# Reading a minibinder's interface with an HPr domain-containing protein

The target is an HPr domain-containing protein from Bacillaceae, and the sequence shown may be just one domain of it. Its site is formed by helices and an adjoining loop, with hydrophobic side chains lying among polar and charged ones.

Target sequence: MNKLITFSLKVEEQIRIDQVMKITQLAKSYEGKIYLVTKNKHVINTANLPALLTYLLMIKNGQEINIAIDGPYPHLKVNDFKEICSTNTAQKRQRIIQPAMKVKL

The binder is an 88-residue minibinder that meets the site with its second and third helices.

Starting sequence: MSRVERKTLRTLREIERTVREVRRAVAAARPSPAVARAGRHADFFARLADQGREYAARTRSGALKAFHLDILRTMKMRLRRILRRLRH

Co-folded model of the target and the binder:
């Protein structure tokens, strides 16, 4: 069942190329839609690369961005989106994986 | 080297060249908020392209390489548009 949810993120550092790739890939692989919503109520489809890149240029460090997810199981995409946009995606991914994985050595 | 990898390197060089052209046009233009934004956009795309060069060297997946090339071509397109506006 499709649902619409919204949430906000604070962008702490300059967006990296790997983050742009992951955001667009997430949006293209998702059966629903993932939008950035500006304070001027413009809606940007994150699967649209020209629009996404243009909007990301306007985001300053420390600025809060608004995201809307419309589709199936949107809460699962919230976590994926937040993880992509974290300031240290590799470190956060390792921490999440490592607590869930037991290393037997 | 694969065809996608050759196109990636060519596109990166073209982005770098276009960034230099935008910076020159900004320096020659009458100061304005629009000119300042164009300069900031060029600087942002230059940093993304630098990261993209590093990413291209490490990525093994052909699908991710092709997707990365698509992003770089989008960046080049936006930079060329900025440059055209500055030259008007």
């Amino acid at each position: 069942m499709n649902k619409l949810i919204t949430f906000s993120l604070k962008v702490e550092e300059q967006i990296r190329i790997d983050q742009v790739m992951k955001i667009t890939q997430l949006a293209k692989s998702y059966e629903g839609k993932i939008y950035l919503v500006t304070k001027n109520k413009h809606v940007i489809n994150t699967a649209n690369l020209p629009a996404l890149l243009t909007y990301l240029l306007m985001i300053k460090n420390g600025q809060e961005i608004n995201i809307a997810i419309d589709g199936p199981y949107p809460h699962l995409k919230v976590n994926d989106f937040k993880e992509i946009c974290s300031t240290n995606t590799a470190q956060k991914r390792q921490r999440i994986i490592q607590p869930a994985m037991k290393v037997k050595l | 080297m694969s065809r996608v990898e050759r196109k990636t390197l060519r596109t990166l060089r073209e982005i770098e060249r276009t960034v230099r052209e935008v910076r020159r046009a900004v320096a020659a233009a009458r100061p304005s908020p629009a000119v300042a934004r164009a300069g900031r956009h060029a600087d942002f795309f230059a940093r993304l392209a630098d990261q993209g060069r590093e990413y291209a060297a490490r990525t093994r997946s052909g699908a991710l390489k092709a997707f990365h090339l698509d992003i770089l071509r989008t960046m080049k397109m936006r930079l060329r548009r900025i440059l055209r506006r500055l030259r008007h």

Nothing here is measured: every structure and every outcome is a computed prediction. Each step edits the baseline, meaning the best design so far, and is compared with it. Edits always refer to binder residues.

## The ends of the binding face

Suppose someone swaps in F44V/D70E. Would that be a predicted upgrade for binding? Yes, an upgrade, and both edits enter the baseline. On binder helix 2, valine keeps phenylalanine's contacts with target Q14 and L57 but gives up L56. On helix 3, glutamate only grazes target L49, as aspartate does. These contacts do not explain the gain, and neither edit can be credited alone.

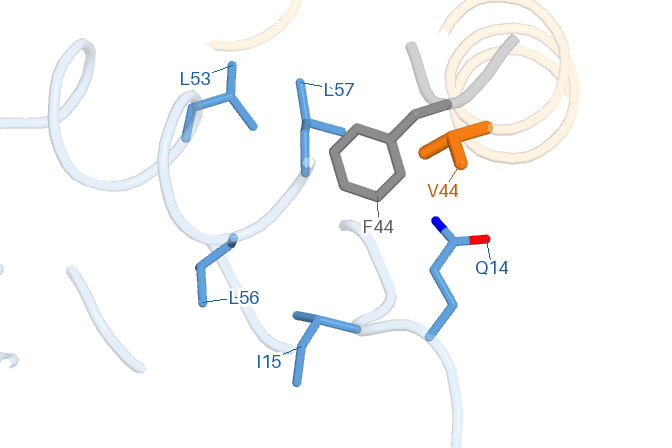
F44V beside target Q14, L56 and L57, with the old side chain gray, the new one orange and target residues blue. Each close-up shows one of several predicted models, with close polar atoms joined by dashes; the description keeps to bonds found in a majority of the models.

Compare the L64P variant with the baseline: which is predicted to bind more tightly? The baseline, so leucine stays. Binder L64, on helix 3, brushes target M21 and Q25, while proline brushes only M21. Proline also lacks the backbone NH used in helical hydrogen bonding, so the cost may lie partly in the helix itself.

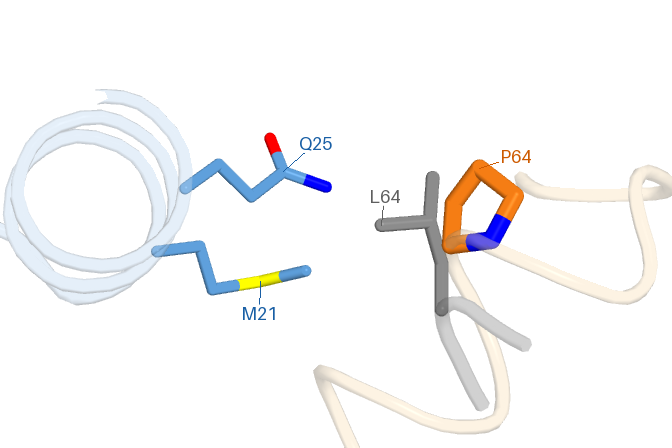
L64P near target M21 and Q25.

Weaker or stronger in prediction: the binder with Y55R? Much weaker, and the edit is dropped. Binder Y55, on helix 2, rests against target M21. With arginine, the binder cannot be placed reliably on the target, leaving no new contacts to read. A charged group is plausibly a poor substitute for an aromatic ring beside methionine.

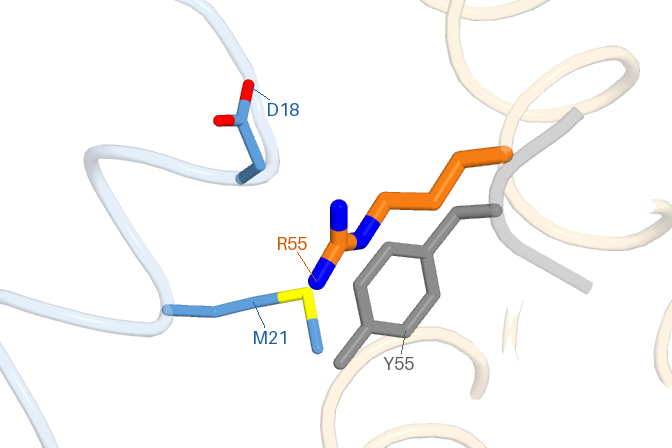
Y55R with target D18 and M21.

What's the likely effect of R47T/Y55V? A predicted loss in binding, so the baseline stands. On helix 2, binder R47 has only a faint contact with target Q14 in this baseline, and threonine makes no lasting contact. Valine hardly reaches target M21, which tyrosine covers. Both replacements are shorter and branch close to the backbone, which helices tend to disfavor, so either could contribute.

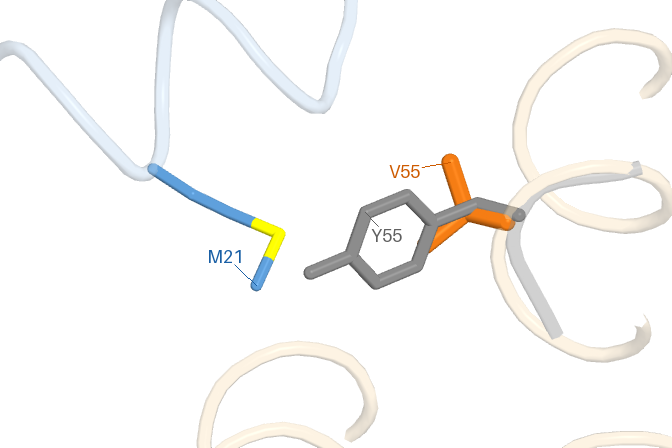
Y55V beside target M21, with the old binder overlaid on the new pose.

## The target's loop and the helix that follows it

Is V44Y neutral as far as predicted binding goes? No, it's beneficial, and Y44 joins the baseline. Like valine, tyrosine lies against target Q14 and L57, but it also reaches L56 and hydrogen-bonds to the backbone of I15. Its ring seems to suit the leucines while its hydroxyl engages the loop. The gain comes even though binder I71 loses contact with target I17.

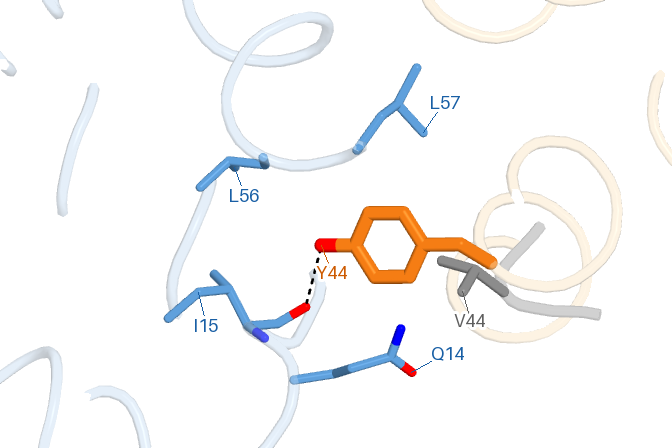
V44Y among target Q14, I15, L56 and L57.

Suppose the binder takes on H41V/F67S. Would predicted binding improve? No, this is a downgrade, and neither edit is kept. Position 41, on helix 2, meets target L57 with either side chain. On helix 3, binder F67 spans target M21, T24 and Q25, whereas serine just skims M21. That lost packing is the more visible explanation, though H41V may share the blame.

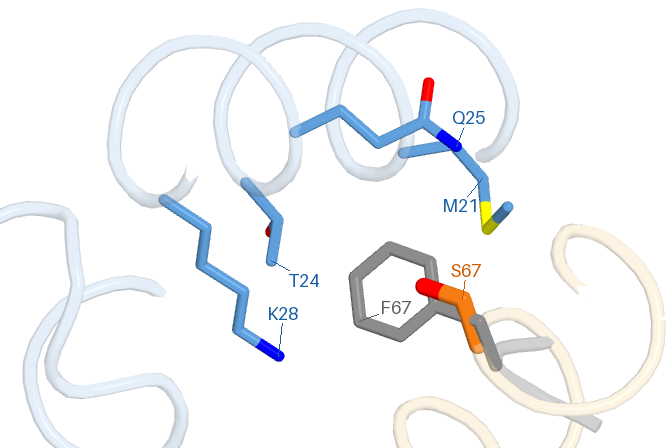
F67S facing target M21, T24, Q25 and K28.

Between the L64Y variant and the baseline, which is modelled as the tighter binder? The baseline, which keeps L64. Tyrosine turns leucine's light touch on target M21 and Q25 into close packing and adds a hydrogen bond to Q25. The contacts do not account for the loss, a reminder that a fuller interface need not be a better one.

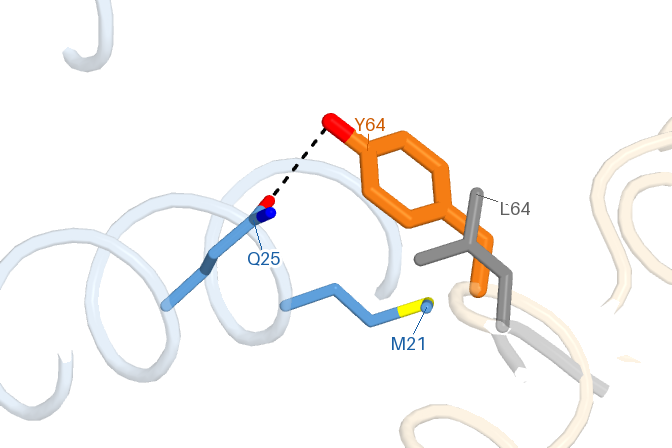
L64Y beside target M21 and Q25.

Is the binder with R47D/L48Q expected to be weaker or stronger? Far weaker, so both edits are set aside. In the baseline, binder R47 hydrogen-bonds to target Q14, and its helix 2 neighbor L48 nestles against target R16 and I17. The variant has no dependable bound arrangement. Shortening and reversing the charged side chain could hurt, as could making the leucine polar, and this step cannot separate the two.

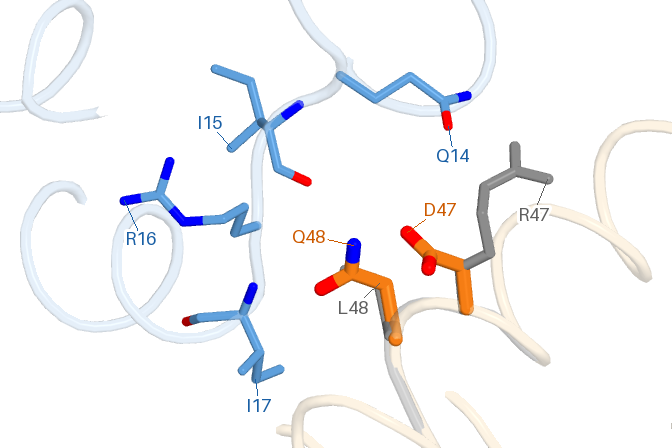
R47D/L48Q with target Q14, I15, R16 and I17, the variant overlaid on the earlier design's pose.

What effect should we expect from F67L? A large predicted gain in binding, and L67 is carried forward. Leucine meets the same target residues as phenylalanine: M21, T24 and Q25. Nearby, binder L64 now settles against target M21, and binder H68 against target I17. The smaller hydrophobic side chain may let helix 3 seat more closely while still covering the patch that serine leaves open.

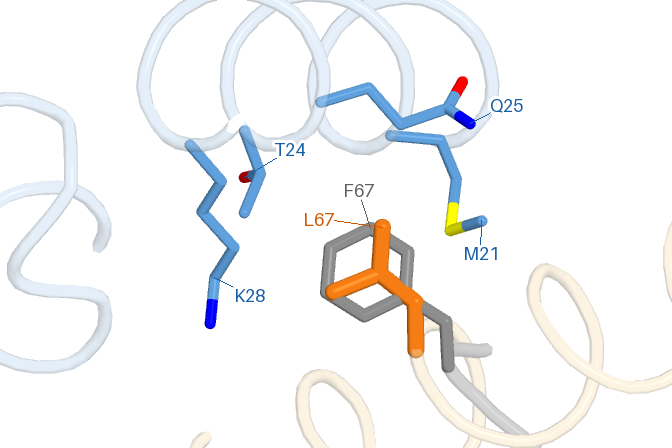
F67L facing target M21, T24, Q25 and K28.

## Around target I17 and L49

Does L48V/E70L leave predicted binding unchanged? No, it's strongly detrimental, and the baseline holds. Valine at 48 keeps target I17 but loses R16. Leucine at 70 keeps target L49 but cannot form the salt bridge that binder E70 now makes with target K28. Binder Y44 also slips off target L56. This step alone cannot tell us which edit matters more.

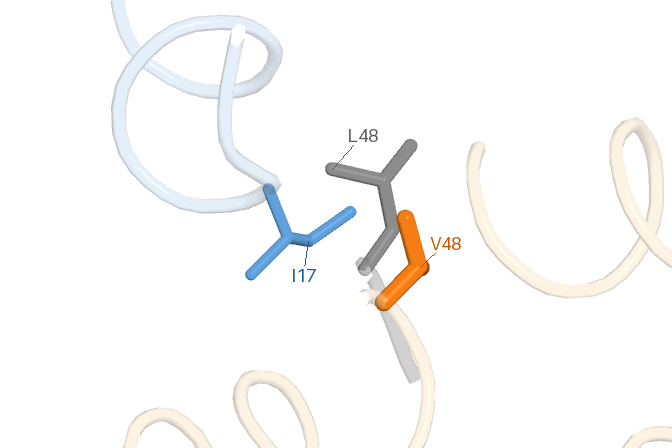
L48V beside target I17, with the old binder overlaid on the new pose.

Suppose someone makes E70Q alone. Would that be an upgrade in modelled binding? No, more of a wash, so E70 remains. Glutamine, about as long as glutamate, still lies against target L49 but forms no salt bridge with K28. The charge pair therefore looks dispensable. By inference, the previous step's loss owes more to L48V, or to leucine itself at 70, than to the missing bridge.

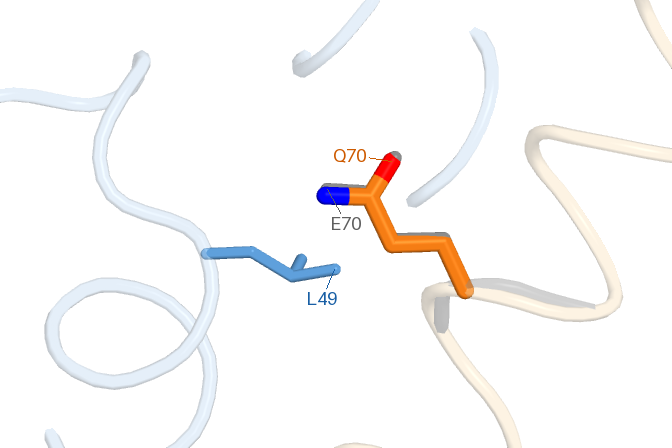
E70Q beside target L49, with the old binder overlaid on the new pose.

Set L64T/T74Y against the baseline: which has the tighter predicted hold on the target? The baseline does, and it stays. Threonine at 64 loosens leucine's contact with target M21. Farther along helix 3, binder T74 fits against target L49, P50 and L53, but tyrosine misses L53, and binder I71 parts from target V20. The bulky ring may prop the helices apart, although its effect is not isolated.

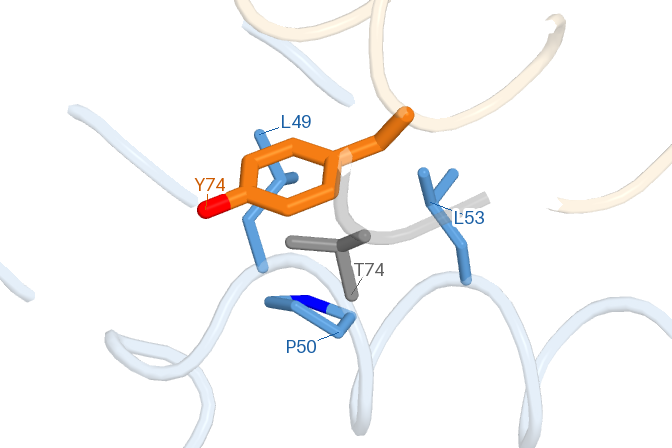
T74Y among target L49, P50 and L53.

Weaker or stronger, as computed: the binder with Q51D? Weaker, so glutamine is retained. From helix 2, binder Q51 lies along target R16 and I17 and hydrogen-bonds to the I17 backbone. Aspartate keeps only the packing with I17. It is shorter and has no amide to donate a hydrogen bond, so it probably lacks the reach or the chemistry for this spot.

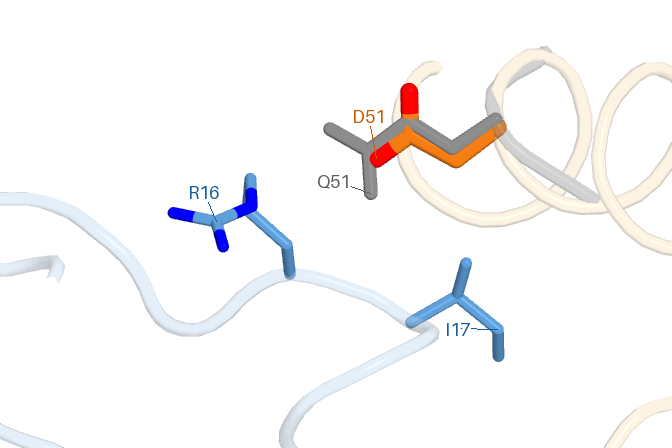
Q51D beside target R16 and I17.

## Around target M21

What's the likely result of Y55M/R78I? A predicted gain in binding, and both edits enter the baseline. Where tyrosine meets only target M21, flexible methionine extends across I17, D18 and M21. On helix 3, binder R78 grazes target T54 and L57, and isoleucine adds equally light contact with P50 and L53. Binder M77 also comes to rest on target P50. Better hydrophobic fit at either edited position could explain the gain.

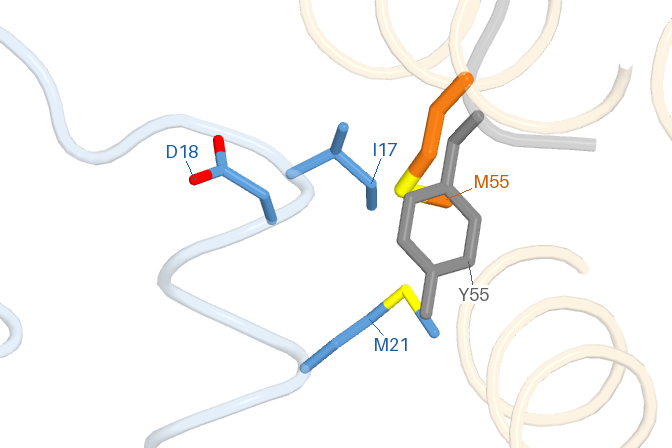
Y55M with target I17, D18 and M21.

Is L64I a neutral edit for predicted binding? Yes, about neutral, and the baseline keeps leucine. Both isomers sit against target M21, suggesting that a hydrophobic side chain of this size is enough. Binder M55 loses target I17 and D18, and binder H68 loses target I17, with no clear cost, so those contacts may not be essential.

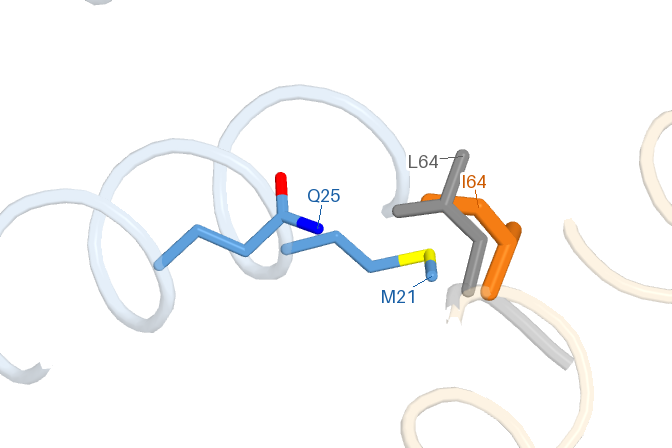
L64I near target M21 and Q25.

Suppose Q51I/M55L goes in. Would that upgrade the expected binding? No, it's a downgrade, and the pair is left out. Isoleucine at 51 preserves the packing with target R16 and I17 but cannot make glutamine's backbone hydrogen bond. Leucine at 55 keeps target D18 and M21 but loses I17, which binder I71 now touches. The missing hydrogen bond echoes Q51D, though M55L may also contribute.

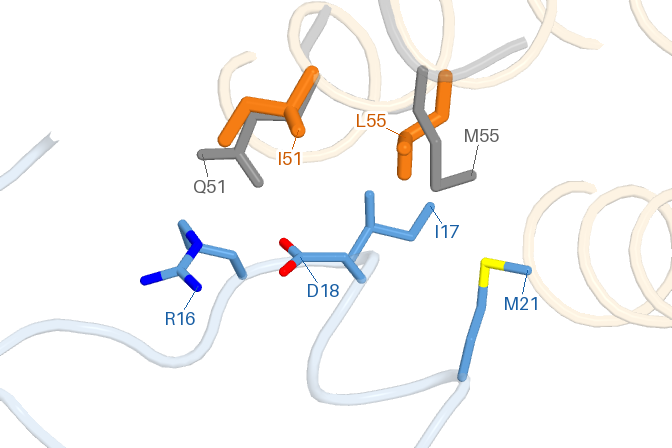
Q51I/M55L with target R16, I17, D18 and M21.

## Around target L57

Compare the F45H/E70D variant with the baseline: which is computed to bind more tightly? The baseline, so nothing changes. On helix 2, histidine at 45 contacts target L57 as phenylalanine does. The shorter aspartate at 70 loses the salt bridge to target K28 and scarcely reaches L49. Binder I71 gains target I17, but binder H41 loses its hydrogen bond to the target L57 backbone, and binder Y44 loses target L56. Either edit could be responsible.

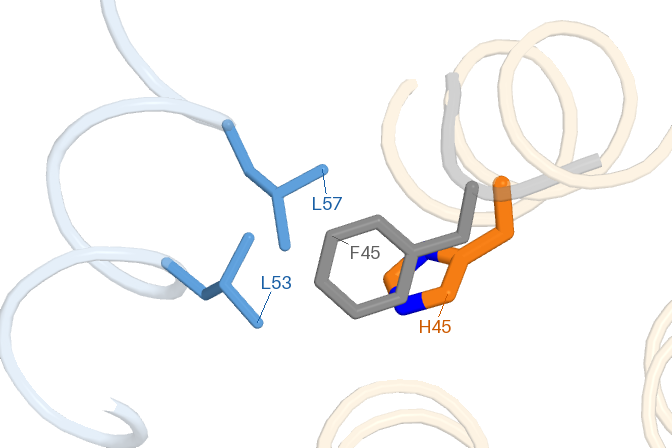
F45H beside target L53 and L57.

Weaker or stronger in prediction: the binder with F45H/R47K? Weaker, and neither edit is adopted. Histidine again touches target L57, while lysine trades arginine's hydrogen bond to target Q14 for a glancing contact. Binder I71 and I78 gain packing with target I17 and L53, respectively, yet binder H41 and Y44 suffer the same losses as in the previous step. The repetition suggests that a more polar ring at 45 unsettles this patch, although F45H is never tested alone.

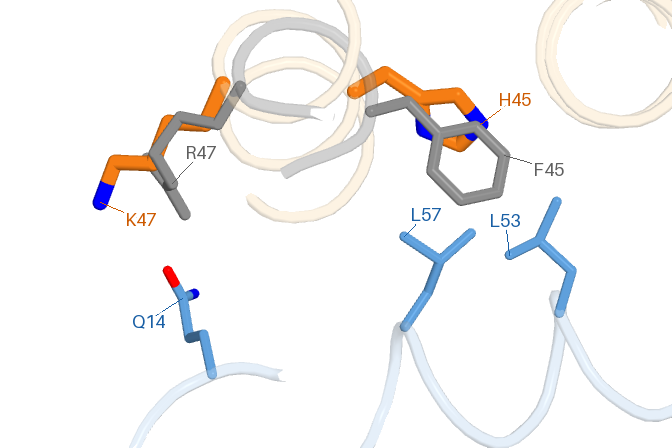
F45H/R47K with target Q14, L53 and L57.

## The whole interface

The best design is the baseline formed at the Y55M/R78I step. It differs from the start by F44Y/Y55M/F67L/D70E/R78I and is predicted to bind far better, with a confidently modelled interface.

Final sequence: MSRVERKTLRTLREIERTVREVRRAVAAARPSPAVARAGRHADYFARLADQGREMAARTRSGALKALHLEILRTMKMILRRILRRLRH

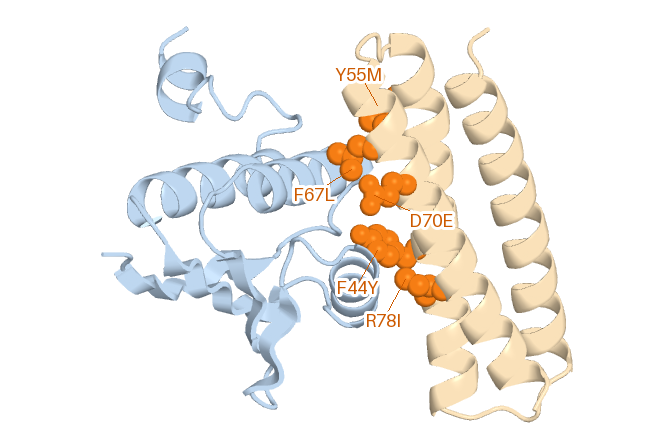
The final complex, with the target pale blue, the binder pale orange and the side chains that differ from the start as orange spheres.

Along binder helix 2, the predictions favor hydrophobic packing combined with hydrogen bonds to the target's backbone. Tyrosine at 44 supplies both, linking target L56 and L57 with the I15 backbone, and glutamine at 51 bonds to the target I17 backbone. Paired edits lend less direct support to binder H41 and F45 at target L57, binder R47 at target Q14, binder L48 at target R16 and I17, and methionine at 55 over target M21.

Along helix 3, they favor moderate size: leucine at 67 against target M21, T24 and Q25, and leucine or isoleucine at 64. Glutamate and glutamine serve about equally at 70. Binder I71, T74 and M77 together cover the patch around target L49, P50 and L53, with I78 at its edge, though none is tested alone.

The edits predicted to cost most are arginine at 55 and the pairs that replace L48. The predictions also argue against proline or tyrosine at 64 and aspartate at 51, and, more tentatively, against histidine at 45, serine at 67 and a bulky ring at 74.